Researcher: The target is the hydrogenase maturation nickel metallochaperone HypA from Bacillota: MHEGAVCTEIIDIVSRAAAANDIRKVDEIILSVGPYSCLNPGQLNFYFEVAREGTCMAQASILVERDEALTGVSQMYIREIRGE

The starting antibody Fv is: VH: EVKLVESGGGLVQPGGSLRLACATSGFTFSDYSMSWVRQPPGKALEWLGFILSKEYGYTTEYSASVKGRFTISRDNSQSSLYLQMNTLRAEDSATYYCARYSKETKLALGYWGQGTLVTVSA VL: DIVMTQSPSSLAVSAGEKVTMNCKSSQSIVIPLNGKNLLAWYQQKPGQSPKLLIYWASTRASGVPDRFTGSGSGTDFALTISSVQAEDLAVYYCKQNFSGETFGGGTKLEIK

Folding the sequences together gives this model.
């Protein structure tokens, strides 16, 4: 899965989660991926900068963490959203 | 003034290798992501790949047409971008441009060099 | 890969006329949440390097004259030159940045 497509999915998920939890401004998004994921955090954040504009995530960055429990190369989930 | 100057083009045989350079000036090179784009004579532009800025860890992405054969690198101390081309084919004959992304335009290429011609011919 | 198809491949108009050229992507290149279309237009005059004209489908780059207007969303995009001038003789390329980067085949504009 290309980093650009992943960004679109993250934006959608975080937008819904922020609304559900009354978060008006997202500061950080913690994305958990498996140890064999090919997801590149630099490329992800590069595409994210355009995708986040005009959203509650406009000033946010994505932090990528490895989770040994995720065994699929494409497995990932949003572990945490930090914001106000 | 932003300036990008490609060099290293020339005549090369199929299966050969060539290394292109893009000398930059007028900006803090490490702060900017860069691309290589080529254009065969009389044909459309083709994006080849990028190398990202310091903020994004200098990571690379390549088009399917050159992945595995071409390598993009940068020397931030020399403000220079490079394209290593291996296993060259006739269809790699083109003018090769380096180009700079702009923080303002984001994913668009706002500054371009004048290009360097590569001819792959027996 | 996202295929970008430009039409027409070439056209000729008289100075002062309005011209519209089209760019179609094989899949949507709009970001749903913020509405940004990841499409740019480049101008390449004979013997010159490309020059950025439009980004995000409709935002003019700095220094680009008002006669250049980008439009469209999703898969269908257009570049319009409201009153063509002699210096607009060029090939015009669209490029997507949604998944990798792909240029269209170009539209050659000639001035009669």

Modeller: All structures and outcomes here are predictions from a structural model, plausible but not confirmed by measurement.

Researcher: Numbering each chain sequentially, with H: and L: marking the antibody's heavy and light chains, what does L:I31->K in CDR-L1 do?

Modeller: Predicted affinity decreases sharply. The isoleucine rests against target V50 and A51, a nonpolar patch that probably suits a charged lysine poorly. That is an inference, since the variant cannot be placed reliably on the target. The starting design remains our reference, the best so far.

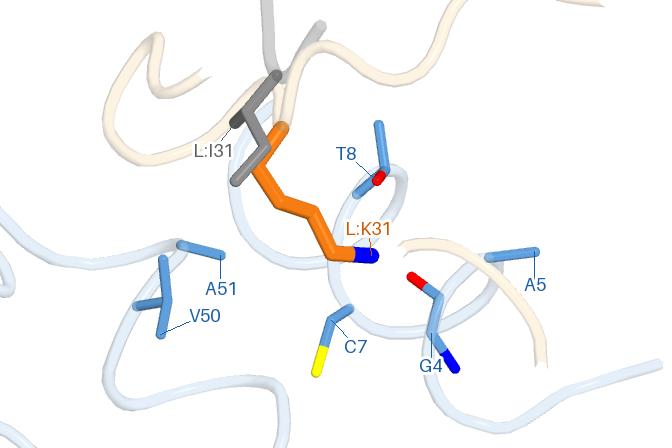
L:I31->K, overlaid on the reference pose, with the old side chain gray, the new one orange, and target residues including V50 and A51 blue. Dashes in these pictures mark polar contacts in a single prediction; the discussion ignores those that don't recur across predictions.

Researcher: What about H:F50->V, H:T59->L, H:K106->V and L:W56->R together?

Modeller: They decrease predicted affinity. In the reference, H:F50 touches target Q43, F46 and Y47, and H:T59 touches N40. H:K106 forms salt bridges with target E49 and E53, while L:W56 lies against V50 and E53. Losing aromatic surface and charge pairing could both hurt, but the variant has no dependable pose to show it.

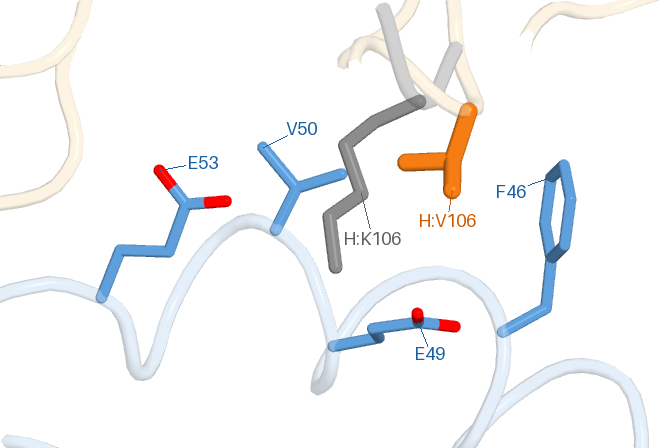
H:K106->V beside target F46, E49, V50 and E53.

Researcher: And H:L107->M in CDR-H3 with L:S99->D in CDR-L3?

Modeller: Predicted affinity increases, and this becomes the reference. Methionine keeps leucine's hydrophobic contacts with target F46, Y47 and V50. Where serine only grazes target H2, aspartate hydrogen-bonds to that histidine and to the backbone of G4. The L:G100 backbone also gains a hydrogen bond to target Y47. A more flexible fit and new polar contacts may both contribute.

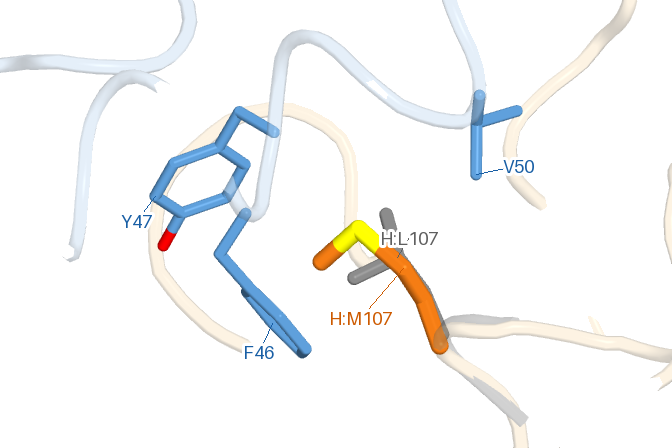
H:L107->M beside target F46, Y47 and V50.

Researcher: What happens if that aspartate is then replaced, with L:D99->G?

Modeller: Predicted affinity is essentially unchanged, so the reference keeps aspartate. Glycine gives up the side-chain bonds to target H2 and G4, and the L:G100 bond to Y47 goes too. However, L:F98 gains a backbone hydrogen bond with target G4, and H:F50 gains contact with Y47, which may compensate. The aspartate appears dispensable.

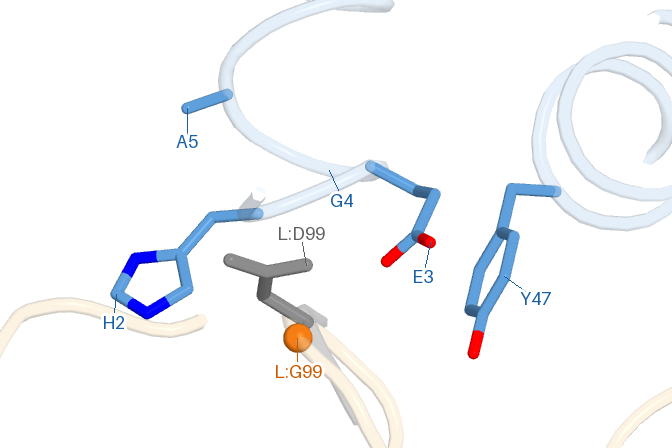
L:D99->G near target H2, E3, G4 and Y47.

Researcher: How does H:Y56->R in CDR-H2 fare with L:D99->S?

Modeller: This pair decreases predicted affinity. Like tyrosine, arginine lies along target G42, N45 and F46, and it replaces the hydrogen bond to E49 with a salt bridge. Serine touches target H2 without aspartate's hydrogen bonds. Elsewhere, L:K36 loses its salt bridge to target E53 and L:G100 its bond to Y47. The new charge pair may not repay these losses and the missing ring.

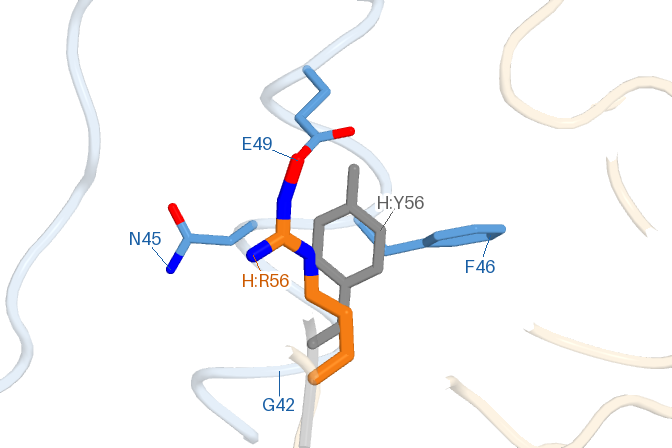
H:Y56->R beside target G42, N45, F46 and E49.

Researcher: What comes of H:L52->I, H:Y56->E, L:L38->G and L:G100->N?

Modeller: A large decrease in predicted affinity, with no trustworthy placement. H:Y56->E puts a negative charge where tyrosine bonds to target E49, so repulsion is plausible. The other mutations could disturb H:L52 against target Q43 and F46, L:L38 near V50, and L:G100 at Y47, so the cause stays uncertain.

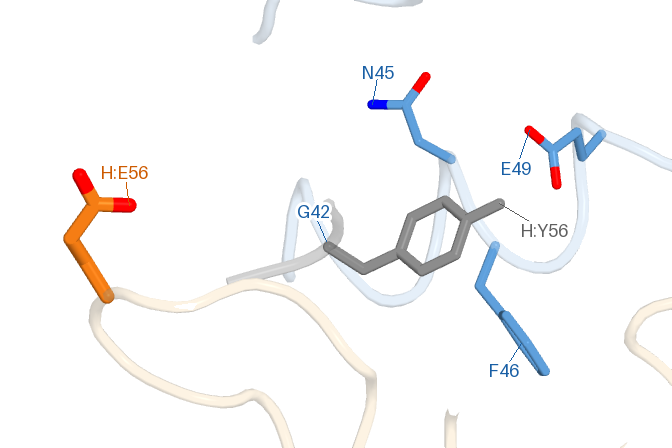
H:Y56->E, overlaid on the reference pose, with target G42, N45, F46 and E49.

Researcher: Suppose the trial combines H:F50->Y, H:E55->K, L:F98->V and L:D99->K.

Modeller: Predicted affinity decreases. Tyrosine keeps contact with target F46 and adds a hydrogen bond to Q43, while H:K55 turns a like-charge approach to E49 into a salt bridge. L:V98 stays marginal, like the phenylalanine. But L:K99 loses hold of target H2 and G4, H:T60 loses its bond to Q43, and H:E61 and L:G100 lose theirs to Y47. Those losses seem to outweigh the local gains.

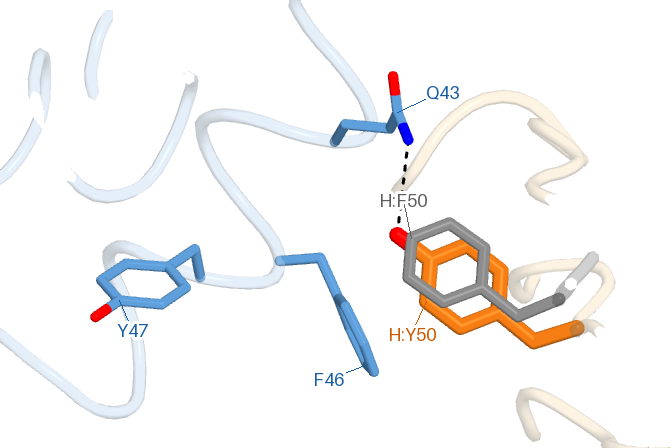
H:F50->Y beside target Q43, F46 and Y47.

Researcher: What about H:M107->Q, L:K36->I, L:A61->D and L:G100->K?

Modeller: Predicted affinity holds level, and the reference stands. Glutamine loses methionine's contact with target Y47 but stays against F46 and V50, hydrogen-bonding to E49 and the F46 backbone. L:I36 trades the salt bridge with target E53 for packing against V50 and E53. L:K100 keeps the backbone bond to target Y47, though H:E61 loses its own, and L:D61 makes no lasting contact. The exchanges may cancel.

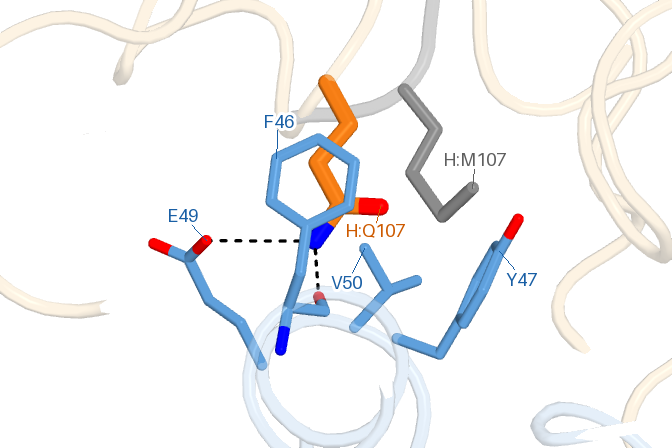
H:M107->Q beside target F46, Y47, E49 and V50.

Researcher: And H:M107->Q, L:K36->I and L:G100->K with H:E55->K instead?

Modeller: Again, predicted affinity hardly moves, and nothing is carried forward. H:K55 pairs with target E49 but also approaches the positive R52, which may offset the benefit. H:Q107 still meets target F46 and V50 without bonding to E49, and L:I36 sits as in the previous trial. L:K100 and H:E61 lack the bonds to target Y47, and L:D99 loses its bond to G4.

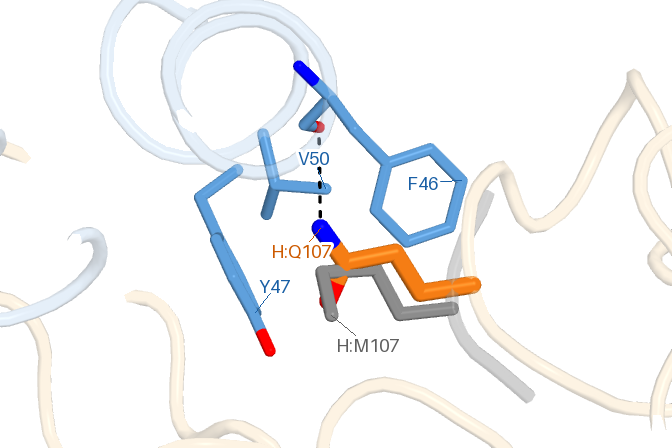
H:M107->Q with target F46, Y47 and V50.

Researcher: Within CDR-L3, what do L:F98->Y and L:G100->M do?

Modeller: They leave predicted affinity about the same and are not kept. Either ring only skims target T8 and Y47. Methionine loses glycine's backbone bond to Y47, and the bonds from H:E61 to target Y47 and L:D99 to G4 also disappear. The contacts do not explain why this costs so little.

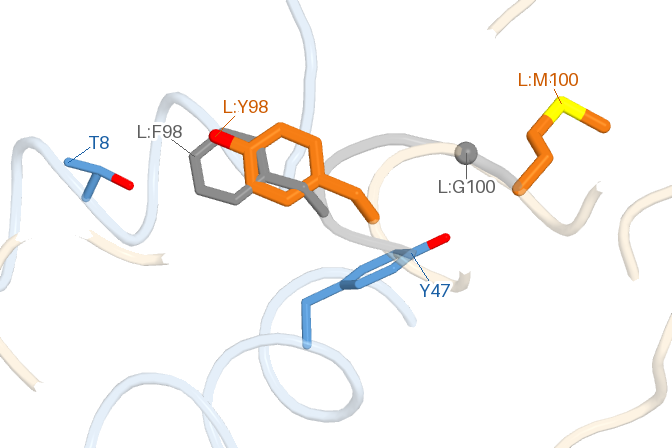
L:F98->Y and L:G100->M near target T8 and Y47.

Researcher: How about H:M107->V with L:D99->F?

Modeller: Here predicted affinity decreases. The shorter valine touches target F46 and V50 but no longer reaches Y47. Phenylalanine leans on target H2 without aspartate's hydrogen bonds, and the L:G100 backbone bond shifts from Y47 to H2. Other variants shed similar contacts harmlessly, so valine's branching or phenylalanine's bulk may matter more.

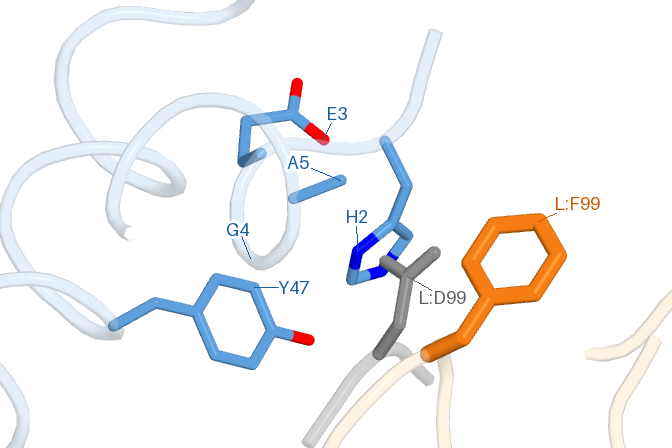
L:D99->F near target H2, E3, G4 and Y47.

Researcher: What is the result of H:F50->Y, H:T105->K, H:M107->K and L:L38->A?

Modeller: Predicted affinity decreases greatly, and no reliable pose emerges. H:M107 sits among target F46, Y47 and V50, where burying a lysine's charge is probably costly. In the reference, H:T105 has no stable contact, L:L38 only brushes target V50, and H:F50 meets Q43 and F46. Changes at any of these could contribute too.

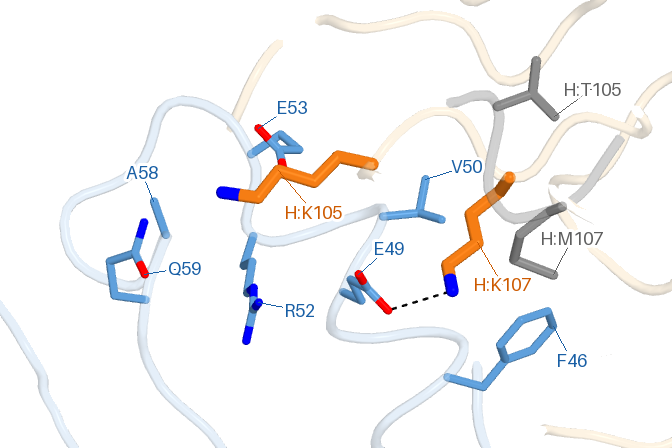
H:M107->K and H:T105->K with target residues including F46, E49, V50 and E53.

Researcher: What does H:F50->R in CDR-H2 do alone?

Modeller: It brings a large increase in predicted affinity and becomes the reference. Phenylalanine simply rests against target Q43 and F46. Arginine keeps the F46 contact and hydrogen-bonds to Q43 and Y47. Nearby, H:T59 gains bonds to target N40 and Q43, although H:T60 loses its Q43 bond and H:E61 comes close to the like-charged E3. Arginine's long stem and polar tip probably suit a site where aromatic surface adjoins polar groups.

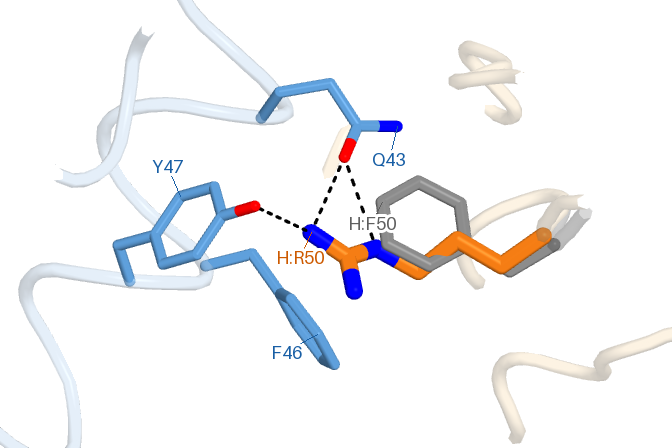
H:F50->R beside target Q43, F46 and Y47.

Researcher: And L:G100->R in CDR-L3?

Modeller: That decreases predicted affinity. Arginine only grazes target M1, and glycine's backbone bond to Y47 is gone. H:R50 and H:E61 also lose their bonds to target Y47, and H:T59 its bond to N40. Lysine and methionine are tolerated here in earlier combinations, so the trouble may be disruption of the network around H:R50 rather than size alone.

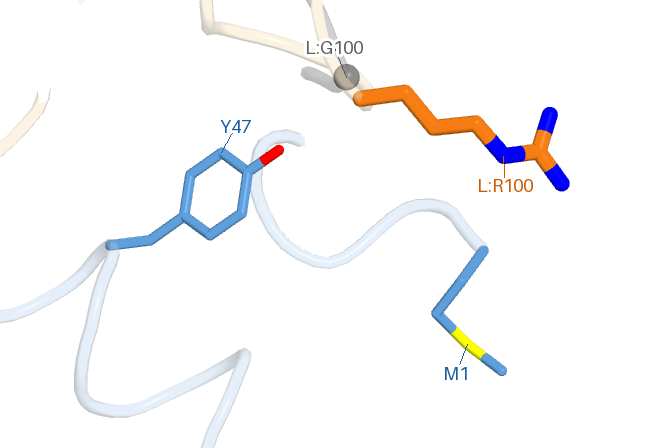
L:G100->R near target M1 and Y47.

Researcher: What about H:Y101->I in CDR-H3?

Modeller: There is no appreciable change in predicted affinity, and tyrosine stays. Both side chains contact target F46, and the other contacts persist. This suggests that nonpolar surface is enough here, without the ring or hydroxyl.

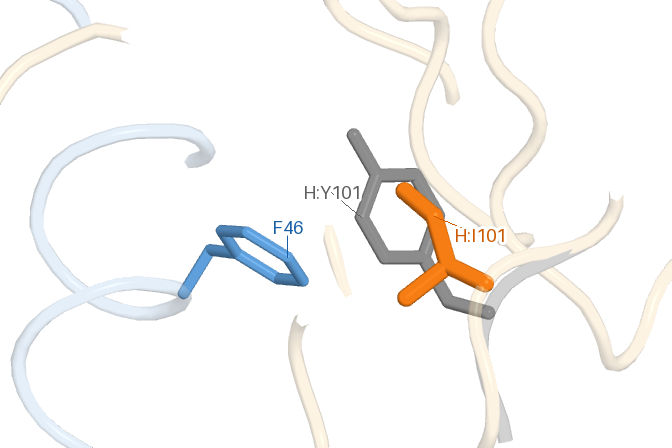
H:Y101->I beside target F46.

Researcher: How do H:E55->K, H:Y56->F, L:K36->I and L:L38->V fare together?

Modeller: Predicted affinity increases, making this the reference. H:K55 replaces repulsion from target E49 with a salt bridge, despite nearby R52, while H:K106 loses its own bridge to E49. H:F56 gives up tyrosine's hydrogen bond but covers target G42, N45, F46 and E49. L:I36 exchanges a salt bridge for packing against target V50 and E53, where L:W56 also gains contact, and L:V38 remains peripheral. Better charge matching and nonpolar coverage may both help, but no mutation is isolated.

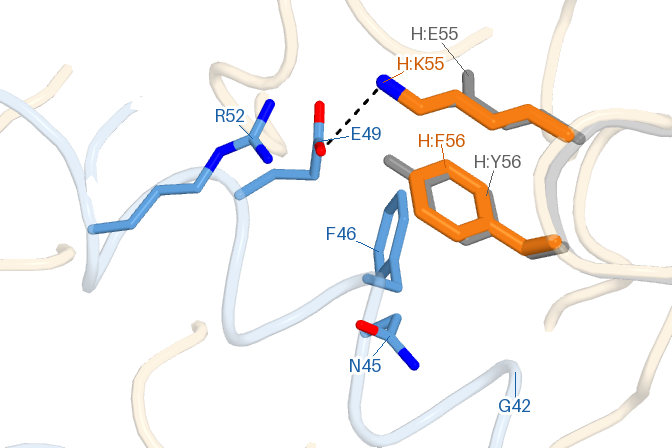
H:Y56->F and H:E55->K with target G42, N45, F46, E49 and R52.

Researcher: Which design is best overall?

Modeller: This one, with a large increase in predicted affinity over the start. It carries H:F50->R, H:E55->K, H:Y56->F, H:L107->M, L:K36->I, L:L38->V and L:S99->D: VH: EVKLVESGGGLVQPGGSLRLACATSGFTFSDYSMSWVRQPPGKALEWLGRILSKKFGYTTEYSASVKGRFTISRDNSQSSLYLQMNTLRAEDSATYYCARYSKETKMALGYWGQGTLVTVSA VL: DIVMTQSPSSLAVSAGEKVTMNCKSSQSIVIPLNGINVLAWYQQKPGQSPKLLIYWASTRASGVPDRFTGSGSGTDFALTISSVQAEDLAVYYCKQNFDGETFGGGTKLEIK

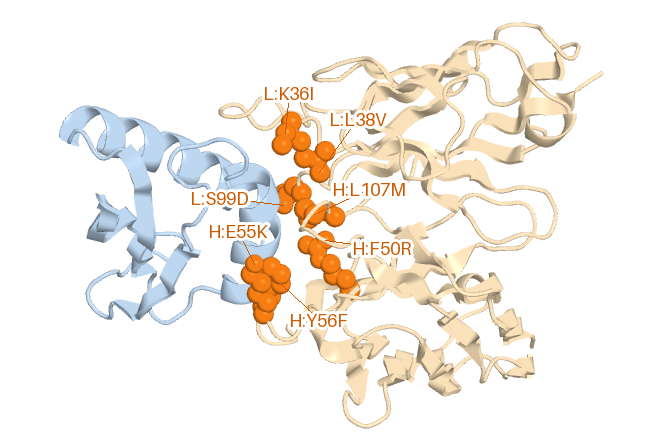
The final complex, with the target pale blue, the binder pale orange and side chains that differ from the start as orange spheres.

Researcher: So what does this target want from a binder?

Modeller: The predictions favor nonpolar cover over the target helix bearing F46, Y47 and V50, with hydrogen bonds around it. The clearest preference is for H:R50, reaching target Q43 and Y47. The favored design also has an aromatic ring at H:56, flexible, uncharged methionine at H:107, and nonpolar side chains at H:101 and L:31. Lysine at H:55, facing target E49, and isoleucine at L:36 have support only in combination. Near target H2 and G4, L:99 takes aspartate or glycine about equally well.

The predictions disfavor lysine at L:31 and, with H:R50 present, arginine at L:100. Less certainly, because the evidence comes from combined mutations, they argue against charge at H:56, lysine at H:107 and bulky residues at L:99. A new salt bridge alone does not guarantee higher predicted affinity, so each gain needs weighing against the contacts lost around it.